Scientist: How does an antibody grip a site where charged side chains, hydrophobic groups and exposed backbone lie side by side across helices and loops? The target is a four helix bundle protein from Chryseobacterium, and the binder is an Fv, numbered sequentially along each chain.

Target: MRDYKKYDTWKIAHELVKEIYTISENFPKSELFGLASQIRRAAVSIPTNIAEGCGRFTDKEFARFLDISIGSTNETEYLLLLSCDLGFTSKDKIADLNATLNLTRQKLIQLRKKLLNNN

Starting design: VH: EVQLVQSGGGLVQPGRSLRLSCTASGFTFSNNAASWVRQAPGKGLEWVGFIRIKFYSYTTEYAASVKGRFTISRDDSKSIAYLQMNSLKTEDTAVYYCTREEGIEEYWGQGTLVTVSS VL: DVVMTQSPLSLPVTPGEPASISCRSSQSLVNDDGRTVLDWYLQKPGQSPQLLIYLVSNRVSGVPDRFSGSGSGTDFTLKISRVEAEDVGVYYCMQLDESLRLTFGPGTKVDIK

This is the structural model for those sequences.
């Protein structure tokens, strides 16, 4: 059985989740059940699906869960952009998060390629 | 620097209509939800309703006591929120406050007295 | 609808002494993400209400640290560690639900005896 804690992309995604919780805590209270809730759910899905995929028996199944994590990375990126466009946060505050999202996506794609090429 | 300036109150007879205005200035970003809260003389605070931003299609919600009689609207080009009050009753007599939020900050107008009496 | 209650409704205080205000909701205010929108407002005589505490325990910028909020579920408390003369007014708790409907408590009038 794979240990999800050993994957760099999981480690990076885990820290990203913490940062998403911090930045969304400053959203207006009217967005608590709106955009703040949505972005937290999307961000948490990234490392959660890595962990779920580690419990699967085949590399092909693991790669399918990485596809879900990649999708959630894109959703989180979009929701950050939307939050900035709506004025709930600023470009300066999300710059490092966007860099981390790009890195997370790159590592997920690399891991997925490795899994599928070994078979 | 952030201000909410209210206007439009006064004395009206039961069954008549009145429109309140709330003009916002000094906000860093004008895209924020707006709410109305009222306070009858000598009483506590009562939520009236809210209007969401354009992204949510300006959806509104109202307290049961005013639903069907009151309408909240906004004109973002003028930074104004409105409370249209129709079919006014004596129990609608109150000071009406508008509020807006920006991040965790919450701003209140000065209040506008509406008196509904024969 | 959520019903909010407060106790006491009237609280005469001596300056320098502590004060405590209770707020209770008819149902749990803990949301699916584990957060609770329970805020405290002060309305000083002749003024608009002002937000003091948001999300149970967070002080708004500029609010003195003698004010503190606590609680969970259905039971919440606002404490003033040493009451000052400028603290007189009516204190309201307020909740915001998932449909963005607000409910205020009935208020607690704090006054100097």
């Amino acid at each position: 059985m794979r240990d999800y804690k050993k994957y760099d992309t999981w480690k990076i995604a885990h820290e990203l989740v913490k940062e998403i919780y911090t930045i969304s805590e400053n959203f207006p209270k009217s967005e608590l059940f709106g955009l703040a809730s949505q972005i937290r759910r999307a961000a948490v899905s990234i490392p959660t699906n890595i962990a779920e995929g580690c419990g699967r028996f085949t590399d092909k199944e693991f790669a399918r869960f990485l596809d879900i994590s990649i999708g959630s990375t894109n959703e989180t990126e979009y929701l950050l952009l939307l939050s900035c466009d709506l004025g709930f946060t600023s470009k300066d505050k999300i710059a490092d998060l966007n860099a981390t999202l790009n890195l997370t996506r790159q590592k997920l794609i690399q891991l997925r390629k490795k899994l599928l090429n070994n078979n | 620097e952030v201000q909410l300036v209210q206007s439009g109150g006064g004395l009206v007879q039961p069954g008549r209509s009145l429109r309140l205005s709330c003009t916002a200035s000094g906000f860093t970003f004008s895209n924020n939800a707006a709410s109305w809260v009222r306070q009858a003389p000598g009483k506590g605070l009562e939520w009236v309703g809210f209007i969401r931003i354009k992204f949510y299609s300006y959806t509104t919600e109202y307290a049961a006591s005013v639903k069907g009689r009151f309408t909240i609207s906004r004109d973002d080009s003028k930074s104004i929120a409105y409370l249209q009050m129709n079919s006014l009753k004596t129990e609608d007599t109150a000071v009406y406050y508008c509020t807006r939020e920006e991040g965790i900050e919450e701003y209140w107008g000065q209040g506008t007295l509406v008196t509904v009496s024969s | 609808d959520v019903v909010m209650t407060q106790s006491p409704l009237s609280l005469p205080v001596t300056p320098g002494e502590p004060a405590s205000i209770s707020c209770r909701s008819s149902q749990s205010l803990v949301n699916d993400d584990g957060r609770t929108v329970l805020d405290w407002y002060l309305q000083k005589p002749g003024q608009s209400p002002q937000l003091l505490i948001y999300l149970v325990s967070n002080r708004v910028s500029g609010v003195p640290d003698r004010f503190s909020g606590s609680g969970s579920g259905t039971d919440f408390t606002l404490k003033i560690s040493r009451v000052e003369a400028e603290d007189v007014g009516v204190y309201y708790c307020m909740q915001l639900d998932e449909s963005l409907r607000l409910t205020f408590g009935p208020g607690t009038k704090v006054d100097i005896k």

Colleague: Each kind of surface needs a suitable partner. All structures and outcomes here are computed, not measured. Binder residues carry VH or VL; the others are the target's.

Scientist: VL Asn31 and VL Glu98 both rest against target Phe33. What do VL p.Asn31Ser and p.Glu98Pro do?

Colleague: Predicted binding is essentially unchanged, so the starting sequence remains the working design. Both new residues still meet Phe33, which apparently accepts different neighbors.

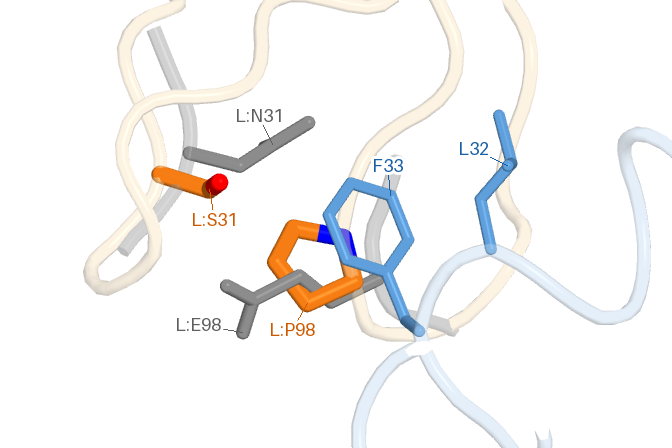
VL p.Asn31Ser and p.Glu98Pro beside Leu32 and Phe33, with old side chains gray, new ones orange and target residues blue. Dashes in these pictures mark polar contacts in a single prediction; the text counts only contacts that most of the models share.

Scientist: And VH p.Ile104Thr with VL p.Asn31Ser, p.Asp97Gly and p.Glu98Met? The isoleucine contacts Asn26; the others border Phe33, the aspartate only faintly.

Colleague: This scores below the working design. Those contacts persist, but VH Glu101 and VL Leu100 stop packing against Ser30, perhaps because the CDR3 loops settle differently.

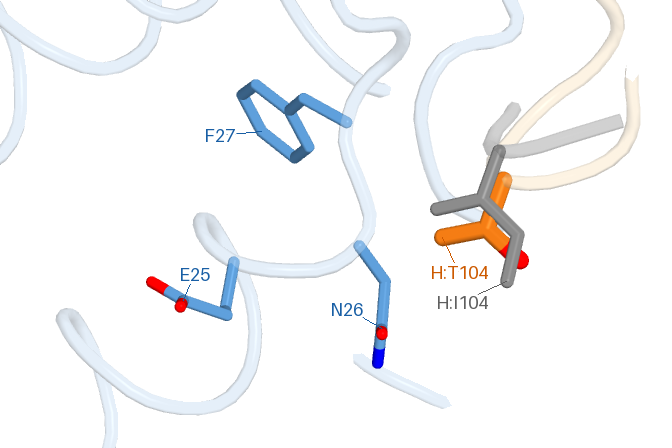
VH p.Ile104Thr near target Glu25, Asn26 and Phe27.

Scientist: VH Phe29 covers Leu86 and Gly87, while VH Ile53 grazes Leu86 and Phe88. What about VH p.Phe29Ile and p.Ile53Val?

Colleague: Predicted binding is reduced. The new isoleucine reaches only Gly87, and valine finds no lasting partner. Uncovering Leu86 may outweigh a new hydrogen bond from VH Arg52 to the Ser30 backbone.

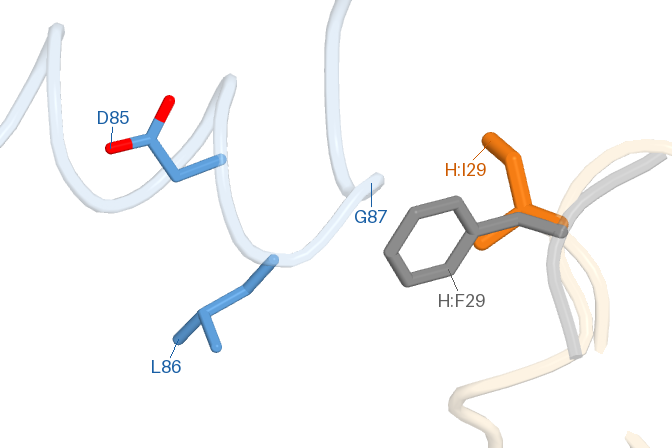
VH p.Phe29Ile near target Leu86 and Gly87.

Scientist: Take VH p.Phe55Leu with VL p.Val37Met. The phenylalanine lies against Leu82 and Leu86, the valine against Leu32 and Phe33.

Colleague: That pair is computed to be unfavorable. Leucine keeps only Leu82, and methionine trades Phe33 for Lys29. Although VH Asn31 picks up Leu86, the hydrophobic fit probably suffers.

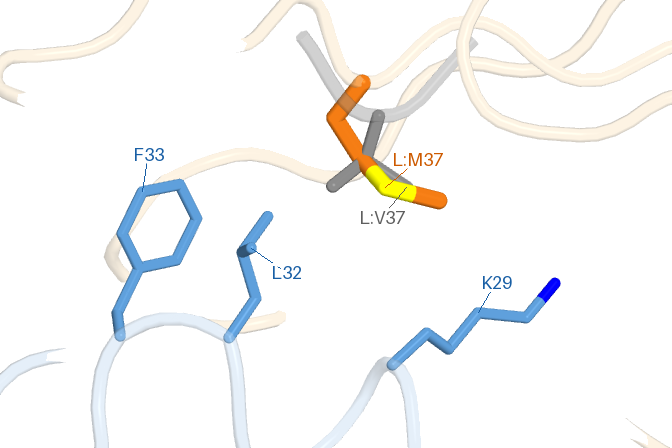
VL p.Val37Met near target Lys29, Leu32 and Phe33.

Scientist: In CDR-L3, VL Leu96 contacts Lys29 and VL Asp97 brushes Phe33. How do VL p.Leu96Phe and p.Asp97Tyr fare?

Colleague: They score far below the working design. No reliable binding arrangement emerges, so crowding by the two rings is only a guess.

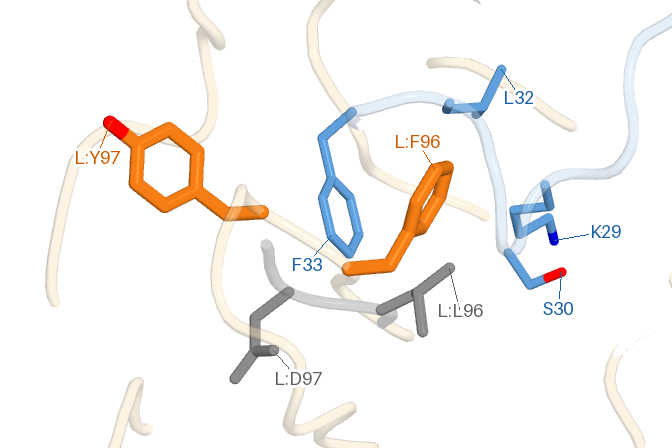
VL p.Leu96Phe and p.Asp97Tyr with target Lys29, Ser30, Leu32 and Phe33.

Scientist: Consider VH p.Phe29Tyr with VL p.Asn31Leu, p.Asp39Lys and p.Leu100Lys. The old residues respectively cover Leu86 and Gly87, touch Phe33, form a salt bridge with Lys29, and touch Ser30.

Colleague: Predicted binding is sharply reduced, and the complex cannot be modelled with confidence. A positive charge facing Lys29 plausibly repels it, though four replacements share the result.

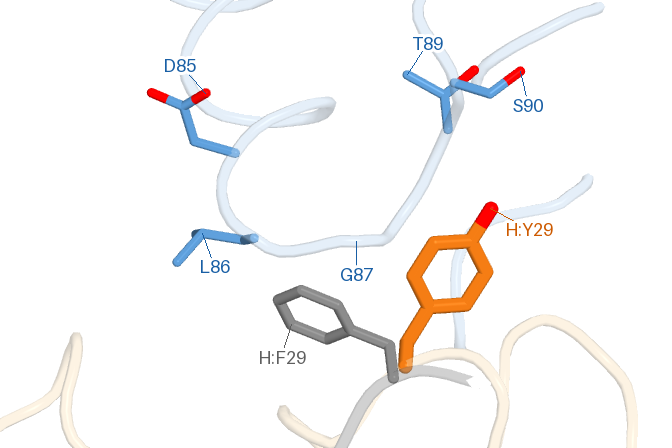
VH p.Phe29Tyr, laid onto the earlier design's pose, near target Leu86 and Gly87.

Scientist: What of VH p.Phe29Asn and p.Ile104Pro with VL p.Glu98Pro and p.Leu100Met? In order, the originals contact Leu86 and Gly87, Asn26, Phe33, and Ser30.

Colleague: Predicted binding is improved, and this becomes the working design. VH Asn29 hydrogen-bonds to the backbone of Leu86 and Gly87, and VH Asn31 to that of Leu86. The other replacements keep their partners. Satisfying exposed backbone may help, as may prolines stiffening the loops.

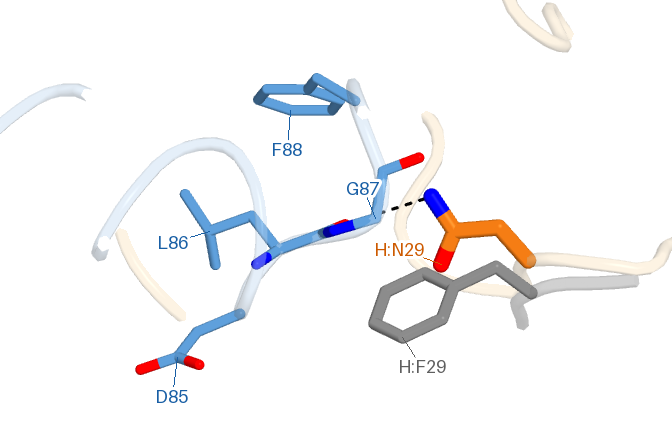
VH p.Phe29Asn near target Leu86, Gly87 and Phe88.

Scientist: Suppose VH p.Asn29Tyr, p.Glu101Asp and p.Gly103Leu join VL p.Tyr54Phe. The asparagine makes those backbone bonds, and the glutamate touches Pro28 and hydrogen-bonds to Lys29 and Ser30. The glycine skims Asn26 through Lys29, the tyrosine just Asn26.

Colleague: This step is computed to be strongly unfavorable. Leucine gains Phe27, Pro28 and Phe88, and phenylalanine stays peripheral, but the bonds to Leu86, Gly87 and Ser30 disappear. Aspartate is probably too short to reach Ser30, and added packing seems not to compensate.

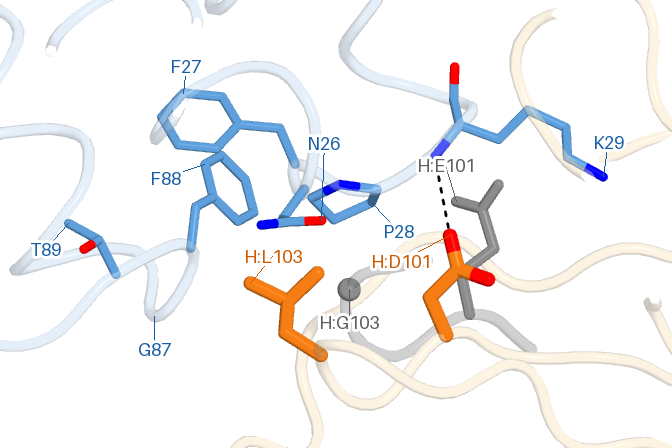
VH p.Glu101Asp and p.Gly103Leu near target Phe27, Pro28, Lys29 and Phe88.

Scientist: How about VH p.Asn29Lys and p.Tyr56Phe with VL p.Asp33Glu and p.Leu55Asp? Beforehand, asparagine bonds to Leu86 and Gly87, tyrosine bonds to Glu31, aspartate pairs with Arg40, and leucine grazes Glu25.

Colleague: They are predicted to diminish binding, and the binder shifts. Glutamate keeps Arg40 and adds contacts including Ser37, lysine bonds to the Asp85 backbone, and the new aspartate lacks a stable partner. Phenylalanine, missing the hydroxyl, leaves Glu31 for Gly34 and Leu35, which may be part of the cost.

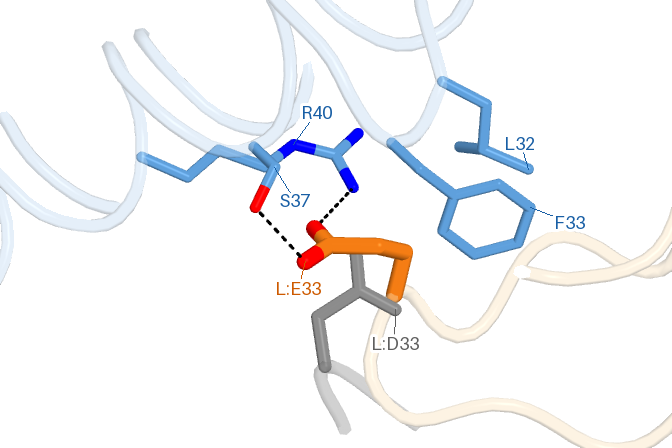
VL p.Asp33Glu near target Leu32, Phe33, Ser37 and Arg40.

Scientist: VH Ala33 hardly reaches Ser30, while VL Val37 sits against Lys29, Leu32 and Phe33. What follows from VH p.Ala33Leu and VL p.Val37Gly?

Colleague: The pair scores above the working design and is carried forward. Leucine packs against Ser30. Glycine gives up most of valine's contacts, but VL Asn31 gains a bond to the Leu32 backbone, while two backbone bonds from VH lapse. Filling one gap while making room elsewhere may improve the seating.

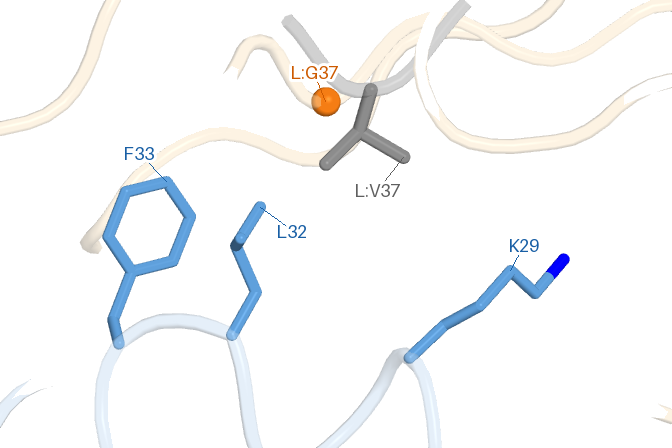
VL p.Val37Gly near target Lys29, Leu32 and Phe33.

Scientist: And VH p.Glu106Thr with the reversion VL p.Met100Leu? The glutamate forms a salt bridge with Lys29; the methionine touches Ser30.

Colleague: Together they are predicted to boost binding, so both stay. Threonine hydrogen-bonds to Lys29, although VL Tyr41 no longer does, and leucine keeps Ser30. VH Asn29 regains its Leu86 bond, and VH Arg52 pairs with Glu31. With VL Asp39 present, Lys29 may not need this additional charge.

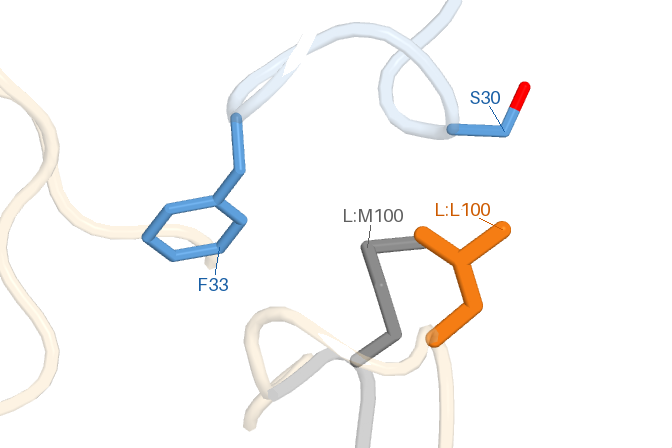
VL p.Met100Leu near target Ser30 and Phe33.

Scientist: VH Asn29 again holds the Leu86 and Gly87 backbone, and VL Pro98 meets Phe33. What do VH p.Asn29Phe and VL p.Pro98Met do?

Colleague: Predicted binding is reduced. Methionine retains Phe33, but the restored phenylalanine makes no consistent contact, so the missing hydrogen bonds are a likely cause.

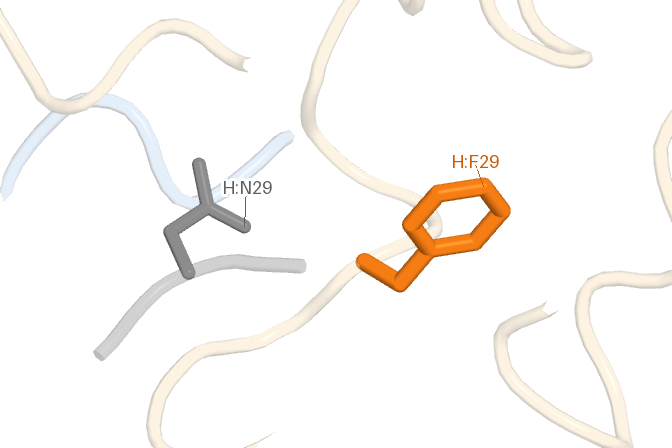
VH p.Asn29Phe, with the old binder laid onto the new pose and no target residue near enough to draw.

Scientist: Now VH p.Asn31Tyr, p.Ile53Leu and p.Tyr56Asp with VL p.Arg35Leu? Asparagine bonds to the Leu86 backbone, isoleucine brushes Leu86, tyrosine bonds to Glu31, and arginine lies against Leu32 and the likewise positive Arg40.

Colleague: That scores far below the working design. VL Leu35 keeps the packing without the repulsion, and VH Leu53 remains marginal. However, VH Tyr31 touches Leu86 without bonding, and VH Asp56 puts negative charge beside Glu31, which loses its bridge to VH Arg52. Those polar losses probably dominate.

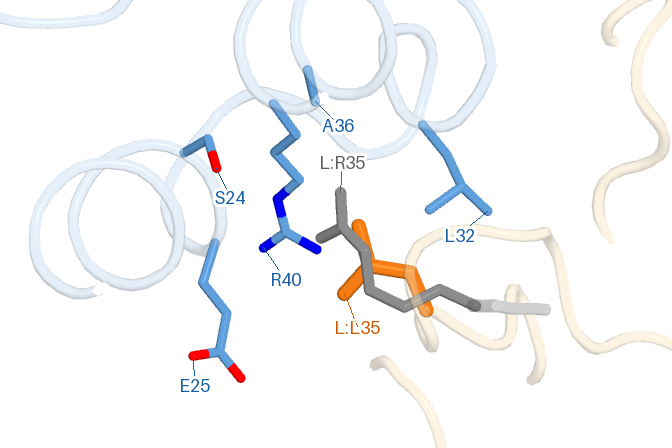
VL p.Arg35Leu near target Glu25, Leu32 and Arg40.

Scientist: VH Pro104 contacts Asn26 and bonds through its backbone to Lys29; VL Pro98 rests on Phe33. What about VH p.Pro104Tyr and VL p.Pro98Trp?

Colleague: The step is computed to be unfavorable. Tryptophan keeps Phe33, but tyrosine only skims Phe27 and Lys29, and the Glu31 salt bridge goes. The prolines may support loop shapes that these aromatics do not.

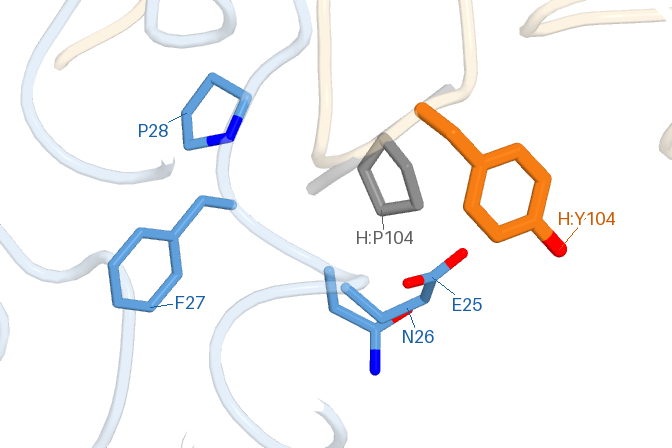
VH p.Pro104Tyr near target Asn26, Phe27 and Pro28.

Scientist: Which design comes out best overall?

Colleague: The one carrying VH p.Phe29Asn, p.Ala33Leu, p.Ile104Pro and p.Glu106Thr with VL p.Val37Gly and p.Glu98Pro. It scores far above the start, with a confidently predicted interface.

Final design: VH: EVQLVQSGGGLVQPGRSLRLSCTASGFTNSNNLASWVRQAPGKGLEWVGFIRIKFYSYTTEYAASVKGRFTISRDDSKSIAYLQMNSLKTEDTAVYYCTREEGPETYWGQGTLVTVSS VL: DVVMTQSPLSLPVTPGEPASISCRSSQSLVNDDGRTGLDWYLQKPGQSPQLLIYLVSNRVSGVPDRFSGSGSGTDFTLKISRVEAEDVGVYYCMQLDPSLRLTFGPGTKVDIK

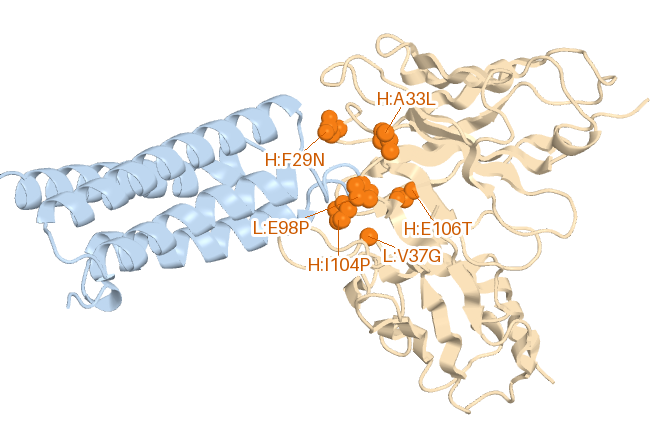
The final complex, target pale blue and binder pale orange, with side chains that differ from the start as orange spheres.

Scientist: So what does this target want from a binder?

Colleague: The predictions favor surrounding the loop around Lys29 with polar partners: VL Asp39 and VH Thr106 for the lysine, the long VH Glu101 for Ser30 and nearby backbone, and VH Arg52 and VH Tyr56 for Glu31. Leucines at VH 33 and VL 55, 96 and 100 supply packing, alongside prolines at VH 104 and VL 98 and a minimal glycine at VL 37.

On the flanks, they favor asparagines at VH 29 and 31 for the backbone around Leu86, aromatic VH Phe55 over Leu82 and Leu86, and aspartates at VL 32 and 33 facing Arg41 and Arg40.

They disfavor like charges beside Lys29 or Glu31, paired aromatics at VL 96 and 97, and trading hydrogen bonds for bulk. Because replacements always come in groups here, each individual preference remains an inference.